Engineer: Which surface of the target does this nanobody cover? The target is the cobalamin biosynthesis protein CbiX from Ramlibacter.

Target sequence: MTRPAVILFGHGSRDPAWREPMDALALRISELSPDTAVICAFLELQAPDFAAAMTELARGGADRVTVLPMFLGVGKHARKDLPRLVEAARVAHPGVSVHLLPSVGERADVLDLLANAVLQADP

Starting nanobody: QVQLVESGGGSVQAGGSLRLSCVASGDTFGFLILGWFRQAPGKEREGVAALQTILGQTYYADSVKGRFTVSLDNAKNTVYLQMNSLKPEDTALYYCAAARIWTLDWDLPRVYKYWGQGTQVTVSA

Predicted complex (target, then binder):
């Protein structure tokens, strides 16, 4: 039996409202897959950070973690810092398979969805 | 299959204290928020307190801040609600709930997929 988990990873903000779209996505994932644990984690300015999220999931017995970076733009920190954090997590938690997805801004399916949304007639 | 069972309800006089317990059994993998809700007759179910398992952050409804404390005993898979300085308006059916997401919407019932049957708390004047 697998124990799947998802980390939605964002930059973070001092404004607690900033994470609301990520929380909404977490709820949608939970509705589609009730057995999947879902955590929002942040690079800075908000808790938890990536390492803390990985520690909690590993402690709880997760065996597979999928990471979705919630970036439209991919800055130096996101391009370099997140892969380093994922590799550190793999070393720290060797029993957990960590799969890092492309960021939302790099995904063709996301870009197609957004393009279609812009081009729709105004409701 | 997940089961949540509350206990510790009862009748007390105003100013008294009660400690509710909620024991989780079955597949508790990924429980990231453990919450307490209550529902008085004729009212909507409302969030009372919650604990997020990462970093131990706790949240409370304004009406119970300073009087109620939520805590978790991981070894026993048990969530507690310590209720002090009870008032007649605390009279309600109290529910334990659990969610496999981590979110700031701790008091939104839709977040929680697992619920207990409830335990009655009655506070007399």

Analyst: It covers a strand and the surrounding helices and loops. Every structure and outcome here is computed, not measured. With each chain numbered sequentially, CDR3 pairs with the backbone of target V38 and rests against the helix bearing D23 and L27. CDR1 reaches target R3 and G60, while CDR2 meets target I39 and E56.

Engineer: Is binding enhanced by swapping I to F at position 101 of the binder, in CDR3?

Analyst: No, predicted binding is diminished. The ring keeps isoleucine's contacts with target L27, S30 and V38 and adds A26, but binder T53 loses its hydrogen bond to target E56. The extra bulk may shift the nanobody's seating.

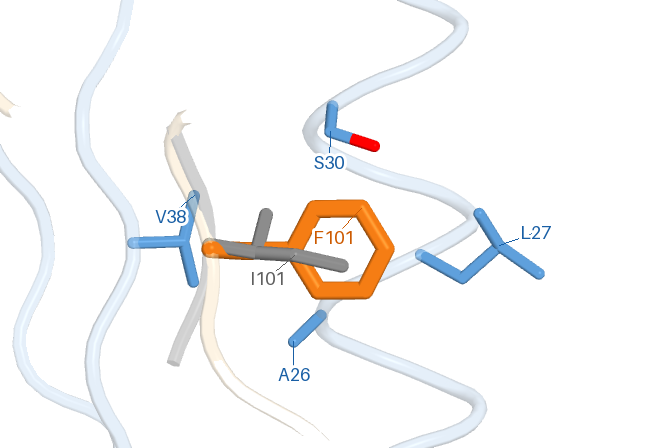
I to F at position 101, with the old side chain gray, the new one orange, and target A26, L27, S30 and V38 blue. Each close-up shows one of several predicted models, with close polar atoms joined by dashes; some don't hold up in repeat predictions, and the text doesn't count them.

Engineer: Does T to V at position 103, in CDR3, leave the target bound more firmly?

Analyst: Yes, more firmly in the prediction, making this candidate the running best. Valine gives up threonine's hydrogen bond to target D23 but still rests against it. Binder L55 and L104 gain contacts, and binder D105 no longer sits near the like-charged target D23, which may outweigh the lost bond.

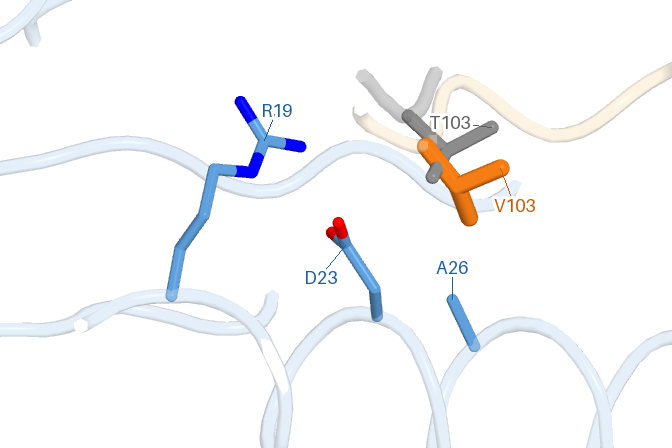
T to V at position 103, beside target R19, D23 and A26.

Engineer: Explain briefly how F to L at position 29, in CDR1, changes binding.

Analyst: It leaves predicted binding about as is, so F29 stays. The ring's broad contact with target R3, P4, A37 and G60 through A62 gives way to a backbone hydrogen bond to R3. Gains elsewhere, including binder T53's bond to target E56, may compensate.

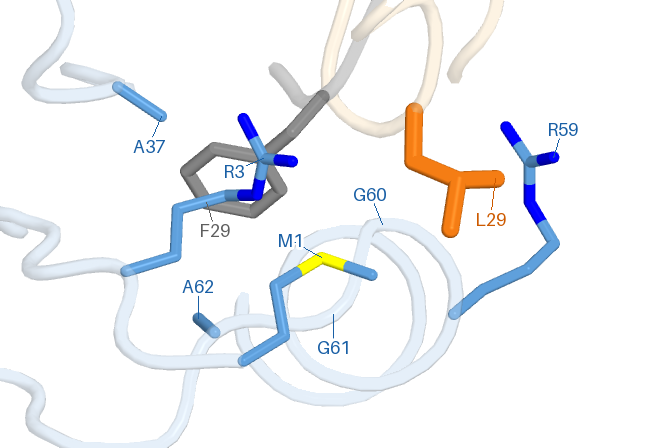
F to L at position 29, with target R3, A37 and G60.

Engineer: Swapping F to T at position 29 would impair recognition. True?

Analyst: Not true; modelled recognition stays steady, and the running best stands. Threonine hydrogen bonds to target R3 and the backbone of G60, suggesting that polar contacts can substitute for aromatic packing here.

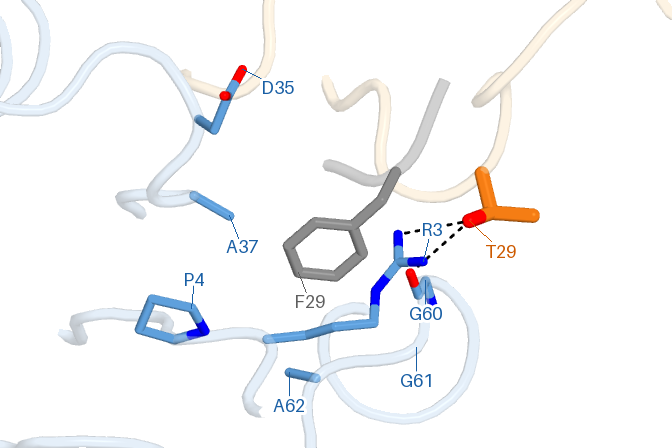
F to T at position 29, near target R3, A37 and G60.

Engineer: Is binding enhanced by V to N at position 111, in CDR3?

Analyst: No, it is predicted to be greatly diminished. Either residue only grazes target L27, so direct contacts don't explain it. Neighbouring binder R110 comes off target L27, so perhaps valine supports the loop's shape.

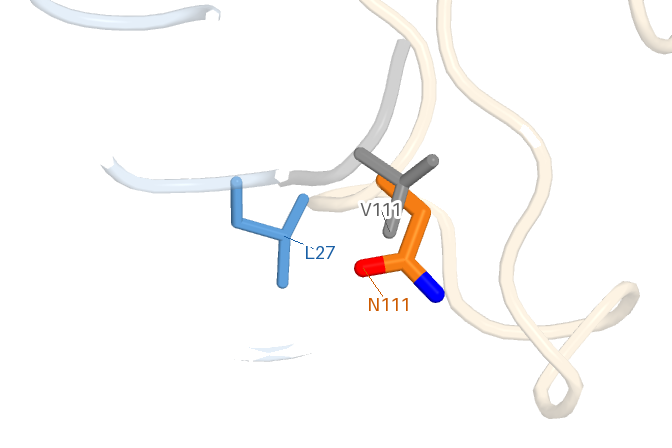
V to N at position 111, with target L27.

Engineer: I'm curious whether R to S at position 100, in CDR3, holds the target more firmly than the running best does.

Analyst: No, less firmly, by the prediction. The backbone pairing with target V38 survives, but short serine loses the contact with target D35. Arginine's reach and positive charge probably suit that acidic loop residue.

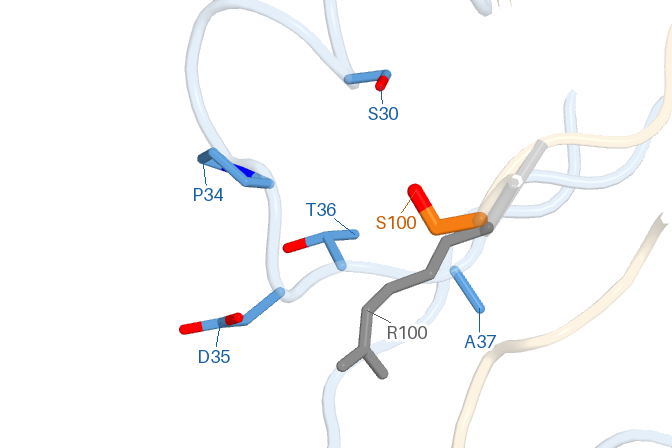
R to S at position 100, beside target P34, D35 and A37.

Engineer: How does V to P at position 103 change binding?

Analyst: It sharply erodes computed binding. Proline hardly reaches target D23, and binder L104 loses contact with target P16. Proline restricts the backbone and removes its amide hydrogen, which may distort this stretch of CDR3.

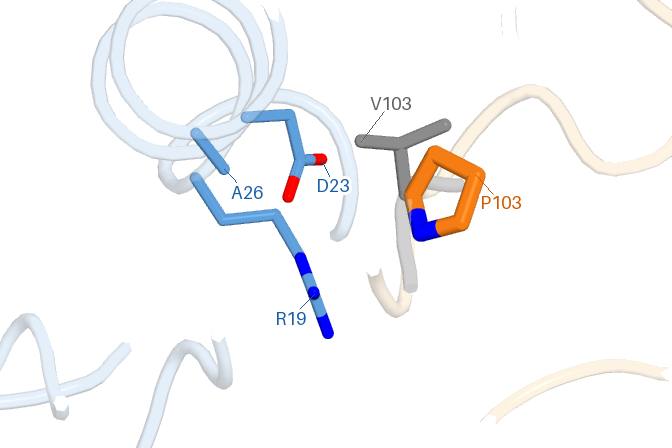
V to P at position 103, with target R19, D23 and A26.

Engineer: Swapping I to R at position 54, in CDR2, would impair recognition. True?

Analyst: True, recognition is expected to suffer. Arginine stays against target E56 and hydrogen bonds to the backbone of R59, but leaves I39, forming no salt bridge. The new bond apparently cannot repay the lost hydrophobic packing.

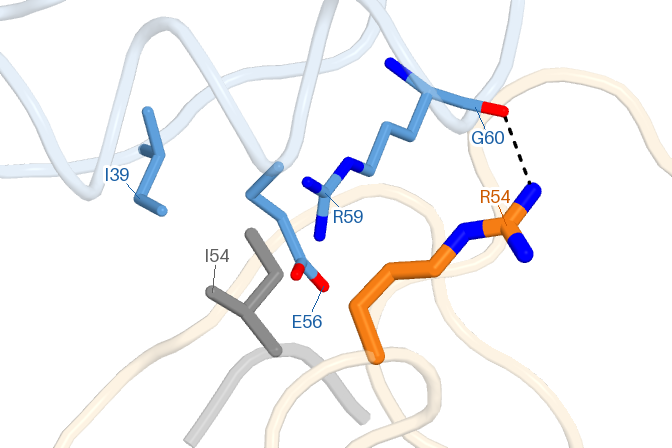
I to R at position 54, near target I39, E56 and R59.

Engineer: Is binding enhanced by I to G at position 101?

Analyst: No, predicted binding is severely diminished. Isoleucine lies against target A26, L27, S30 and V38, whereas the glycine candidate cannot be placed reliably. Removing the side chain plausibly empties the space between helix and strand and loosens the loop.

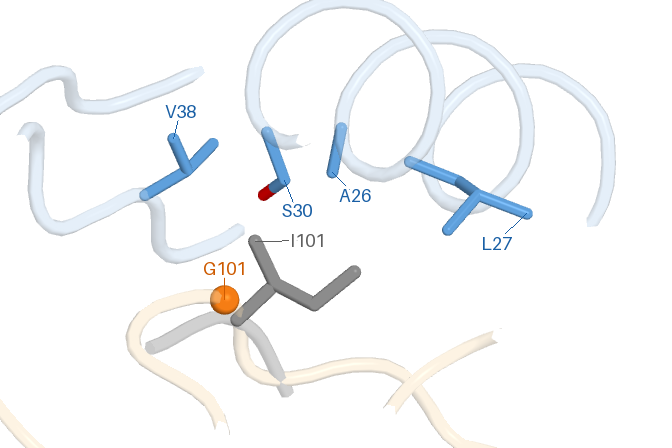
I to G at position 101, with target A26, L27, S30 and V38.

Engineer: Does I to E at position 54 leave the target bound more firmly?

Analyst: No, less firmly in the model. Glutamate loses target I39 and puts a negative charge against target E56. Since both charges fare worse here, lost nonpolar contact is the likelier shared cause.

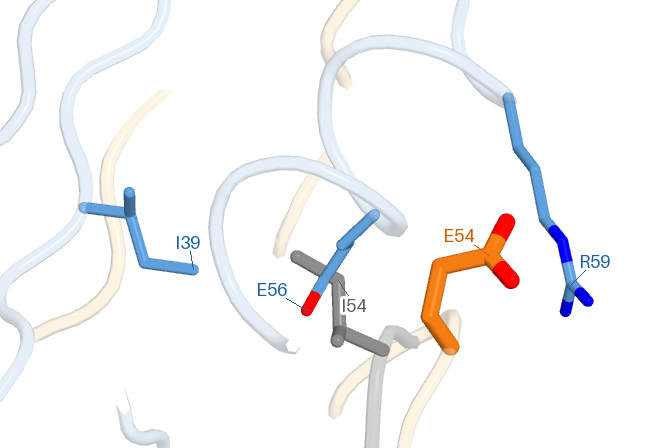
I to E at position 54, beside target I39, E56 and R59.

Engineer: Explain how R to G at position 100 changes binding.

Analyst: It erodes predicted binding heavily. Like serine, glycine keeps the backbone bond with target V38 and loses D35. Contacts don't account for the larger drop; added backbone flexibility might.

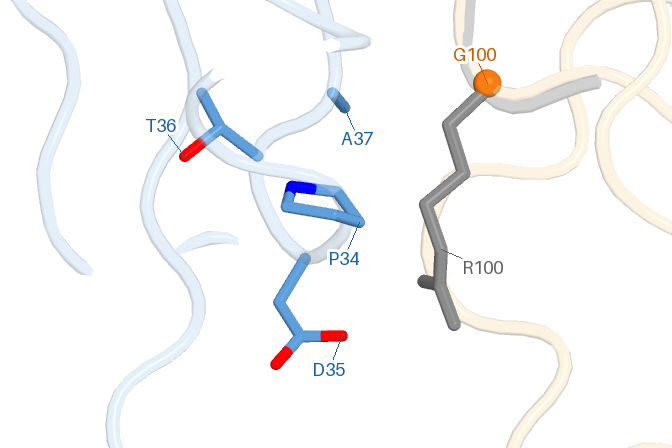
R to G at position 100, with target P34, D35, T36 and A37.

Engineer: Swapping G to N at position 30, in CDR1, would impair recognition. True?

Analyst: Not true; predicted recognition improves, and N30 joins V103 in the running best. Glycine only brushes target A37. Asparagine nestles against target A37, L57 and G60, hydrogen bonds to the L57 backbone and pairs its own backbone with G60. Binder F29 sheds some contacts, but the new anchoring seems to matter more.

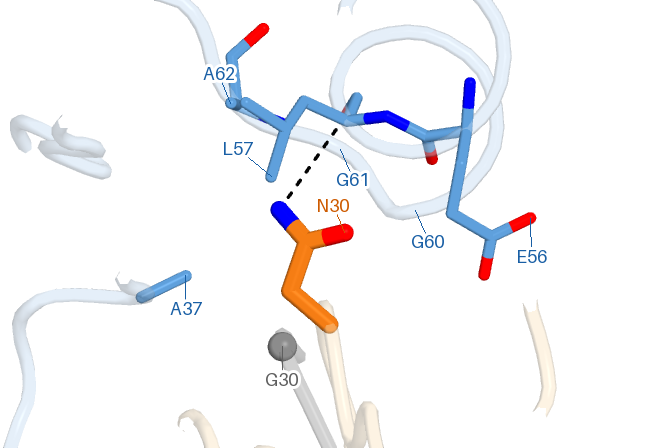
G to N at position 30, near target A37, L57 and G60.

Engineer: Is binding enhanced by K to R at position 113, in CDR3?

Analyst: No, computed binding is essentially unaltered, so K113 stays. The charge is conserved while contact moves from target S30 to P34, apparently an even trade.

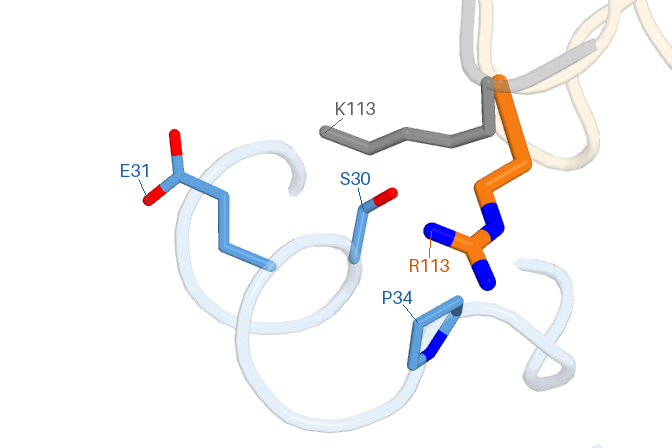
K to R at position 113, with target S30, E31 and P34.

Engineer: I'm curious whether N to Y at position 30 holds the target more firmly.

Analyst: No, the predicted hold is weaker. Tyrosine hydrogen bonds to the backbones of target R3, G61 and A62, but gives up L57 and the backbone pairing with G60. Binder T53 also loses its bond to target E56. A compact fit may count for more than wider reach.

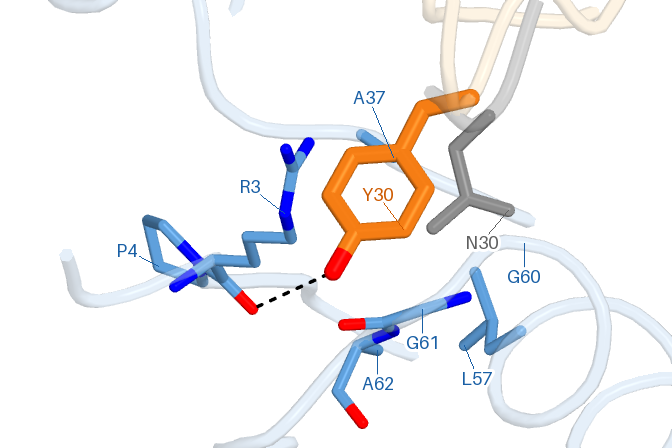
N to Y at position 30, beside target R3, L57, G60, G61 and A62.

Engineer: How does L to K at position 104, in CDR3, change binding?

Analyst: It leaves modelled binding much as is, and L104 remains. Lysine preserves the contacts with target P16, R19 and D23 and adds a salt bridge to E20. The cost of stripping water from those charges may cancel the gain.

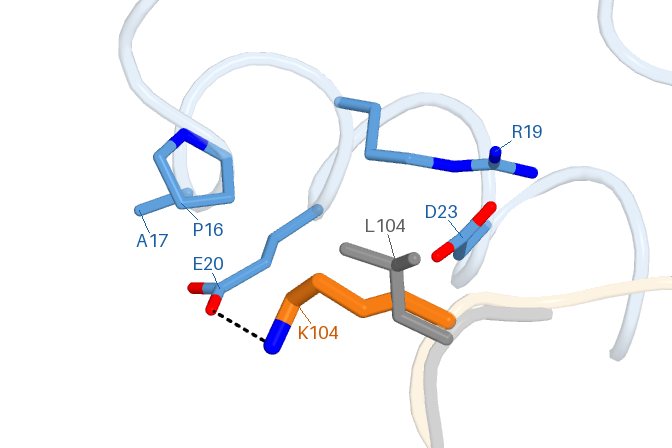
L to K at position 104, with target P16, R19, E20 and D23.

Engineer: Swapping I to V at position 54 would impair recognition. True?

Analyst: Not true; predicted recognition stays steady, and I54 is kept. Valine loses target A53 but retains I39, P48 and E56, consistent with this patch preferring a branched hydrophobic residue.

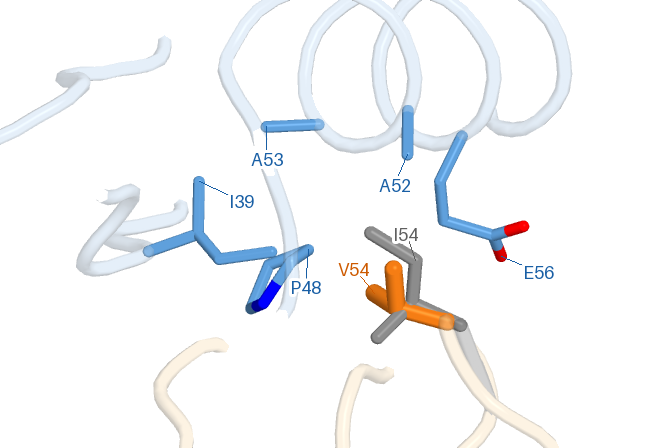
I to V at position 54, near target I39, P48, A53 and E56.

Engineer: Is binding enhanced by W to A at position 102, in CDR3?

Analyst: Yes, predicted binding is enhanced, and the swap is kept. Tryptophan lies against target R19, I39 and P48 in the starting design, but in the running best it offers only a backbone hydrogen bond to R19. Alanine keeps that and restores backbone pairing with target V38, perhaps by letting the loop settle closer.

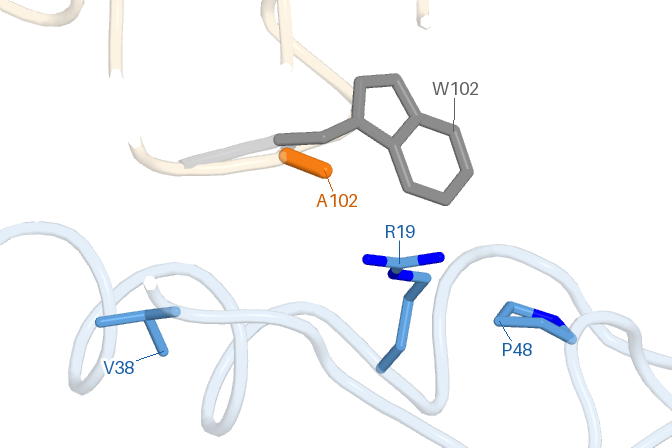
W to A at position 102, with target R19, V38 and P48.

Engineer: Which candidate is best overall?

Analyst: The one combining T to V at position 103, G to N at position 30 and W to A at position 102. Its predicted binding is far better than the starting design's, and its interface is confidently modelled.

Final sequence: QVQLVESGGGSVQAGGSLRLSCVASGDTFNFLILGWFRQAPGKEREGVAALQTILGQTYYADSVKGRFTVSLDNAKNTVYLQMNSLKPEDTALYYCAAARIAVLDWDLPRVYKYWGQGTQVTVSA

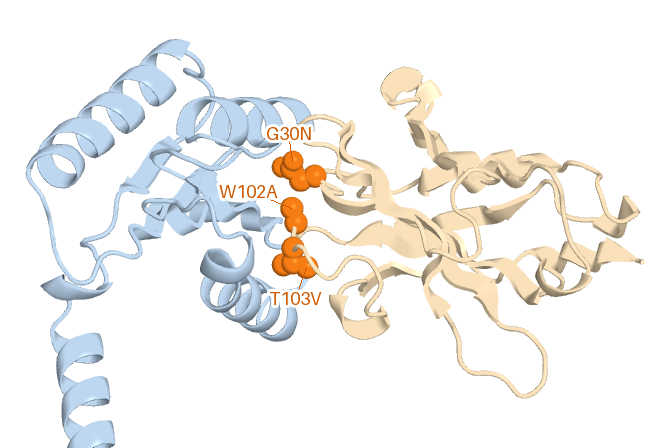
The whole final complex, with the target pale blue, the binder pale orange and side chains that differ from the start as orange spheres.

Engineer: What does this target want from a binder?

Analyst: The predictions favor a CDR3 whose backbone pairs with target V38 through binder positions 100 and 102. Along that loop, they prefer long arginine at 100, isoleucine at 101 between the target's helix and strand, small alanine at 102, and valine at 103 against target D23. Outside it, they favor compact, hydrogen-bonding asparagine at 30 beside target L57 and G60, and a branched hydrophobic residue at 54. Binder positions 29, 104 and 113 tolerate the alternatives tried.

On the binder, the predictions argue against glycine or serine at 100, glycine or phenylalanine at 101, proline at 103, tyrosine in place of asparagine at 30, and either charge at 54. They also disfavor asparagine at 111, even though that position scarcely meets the target.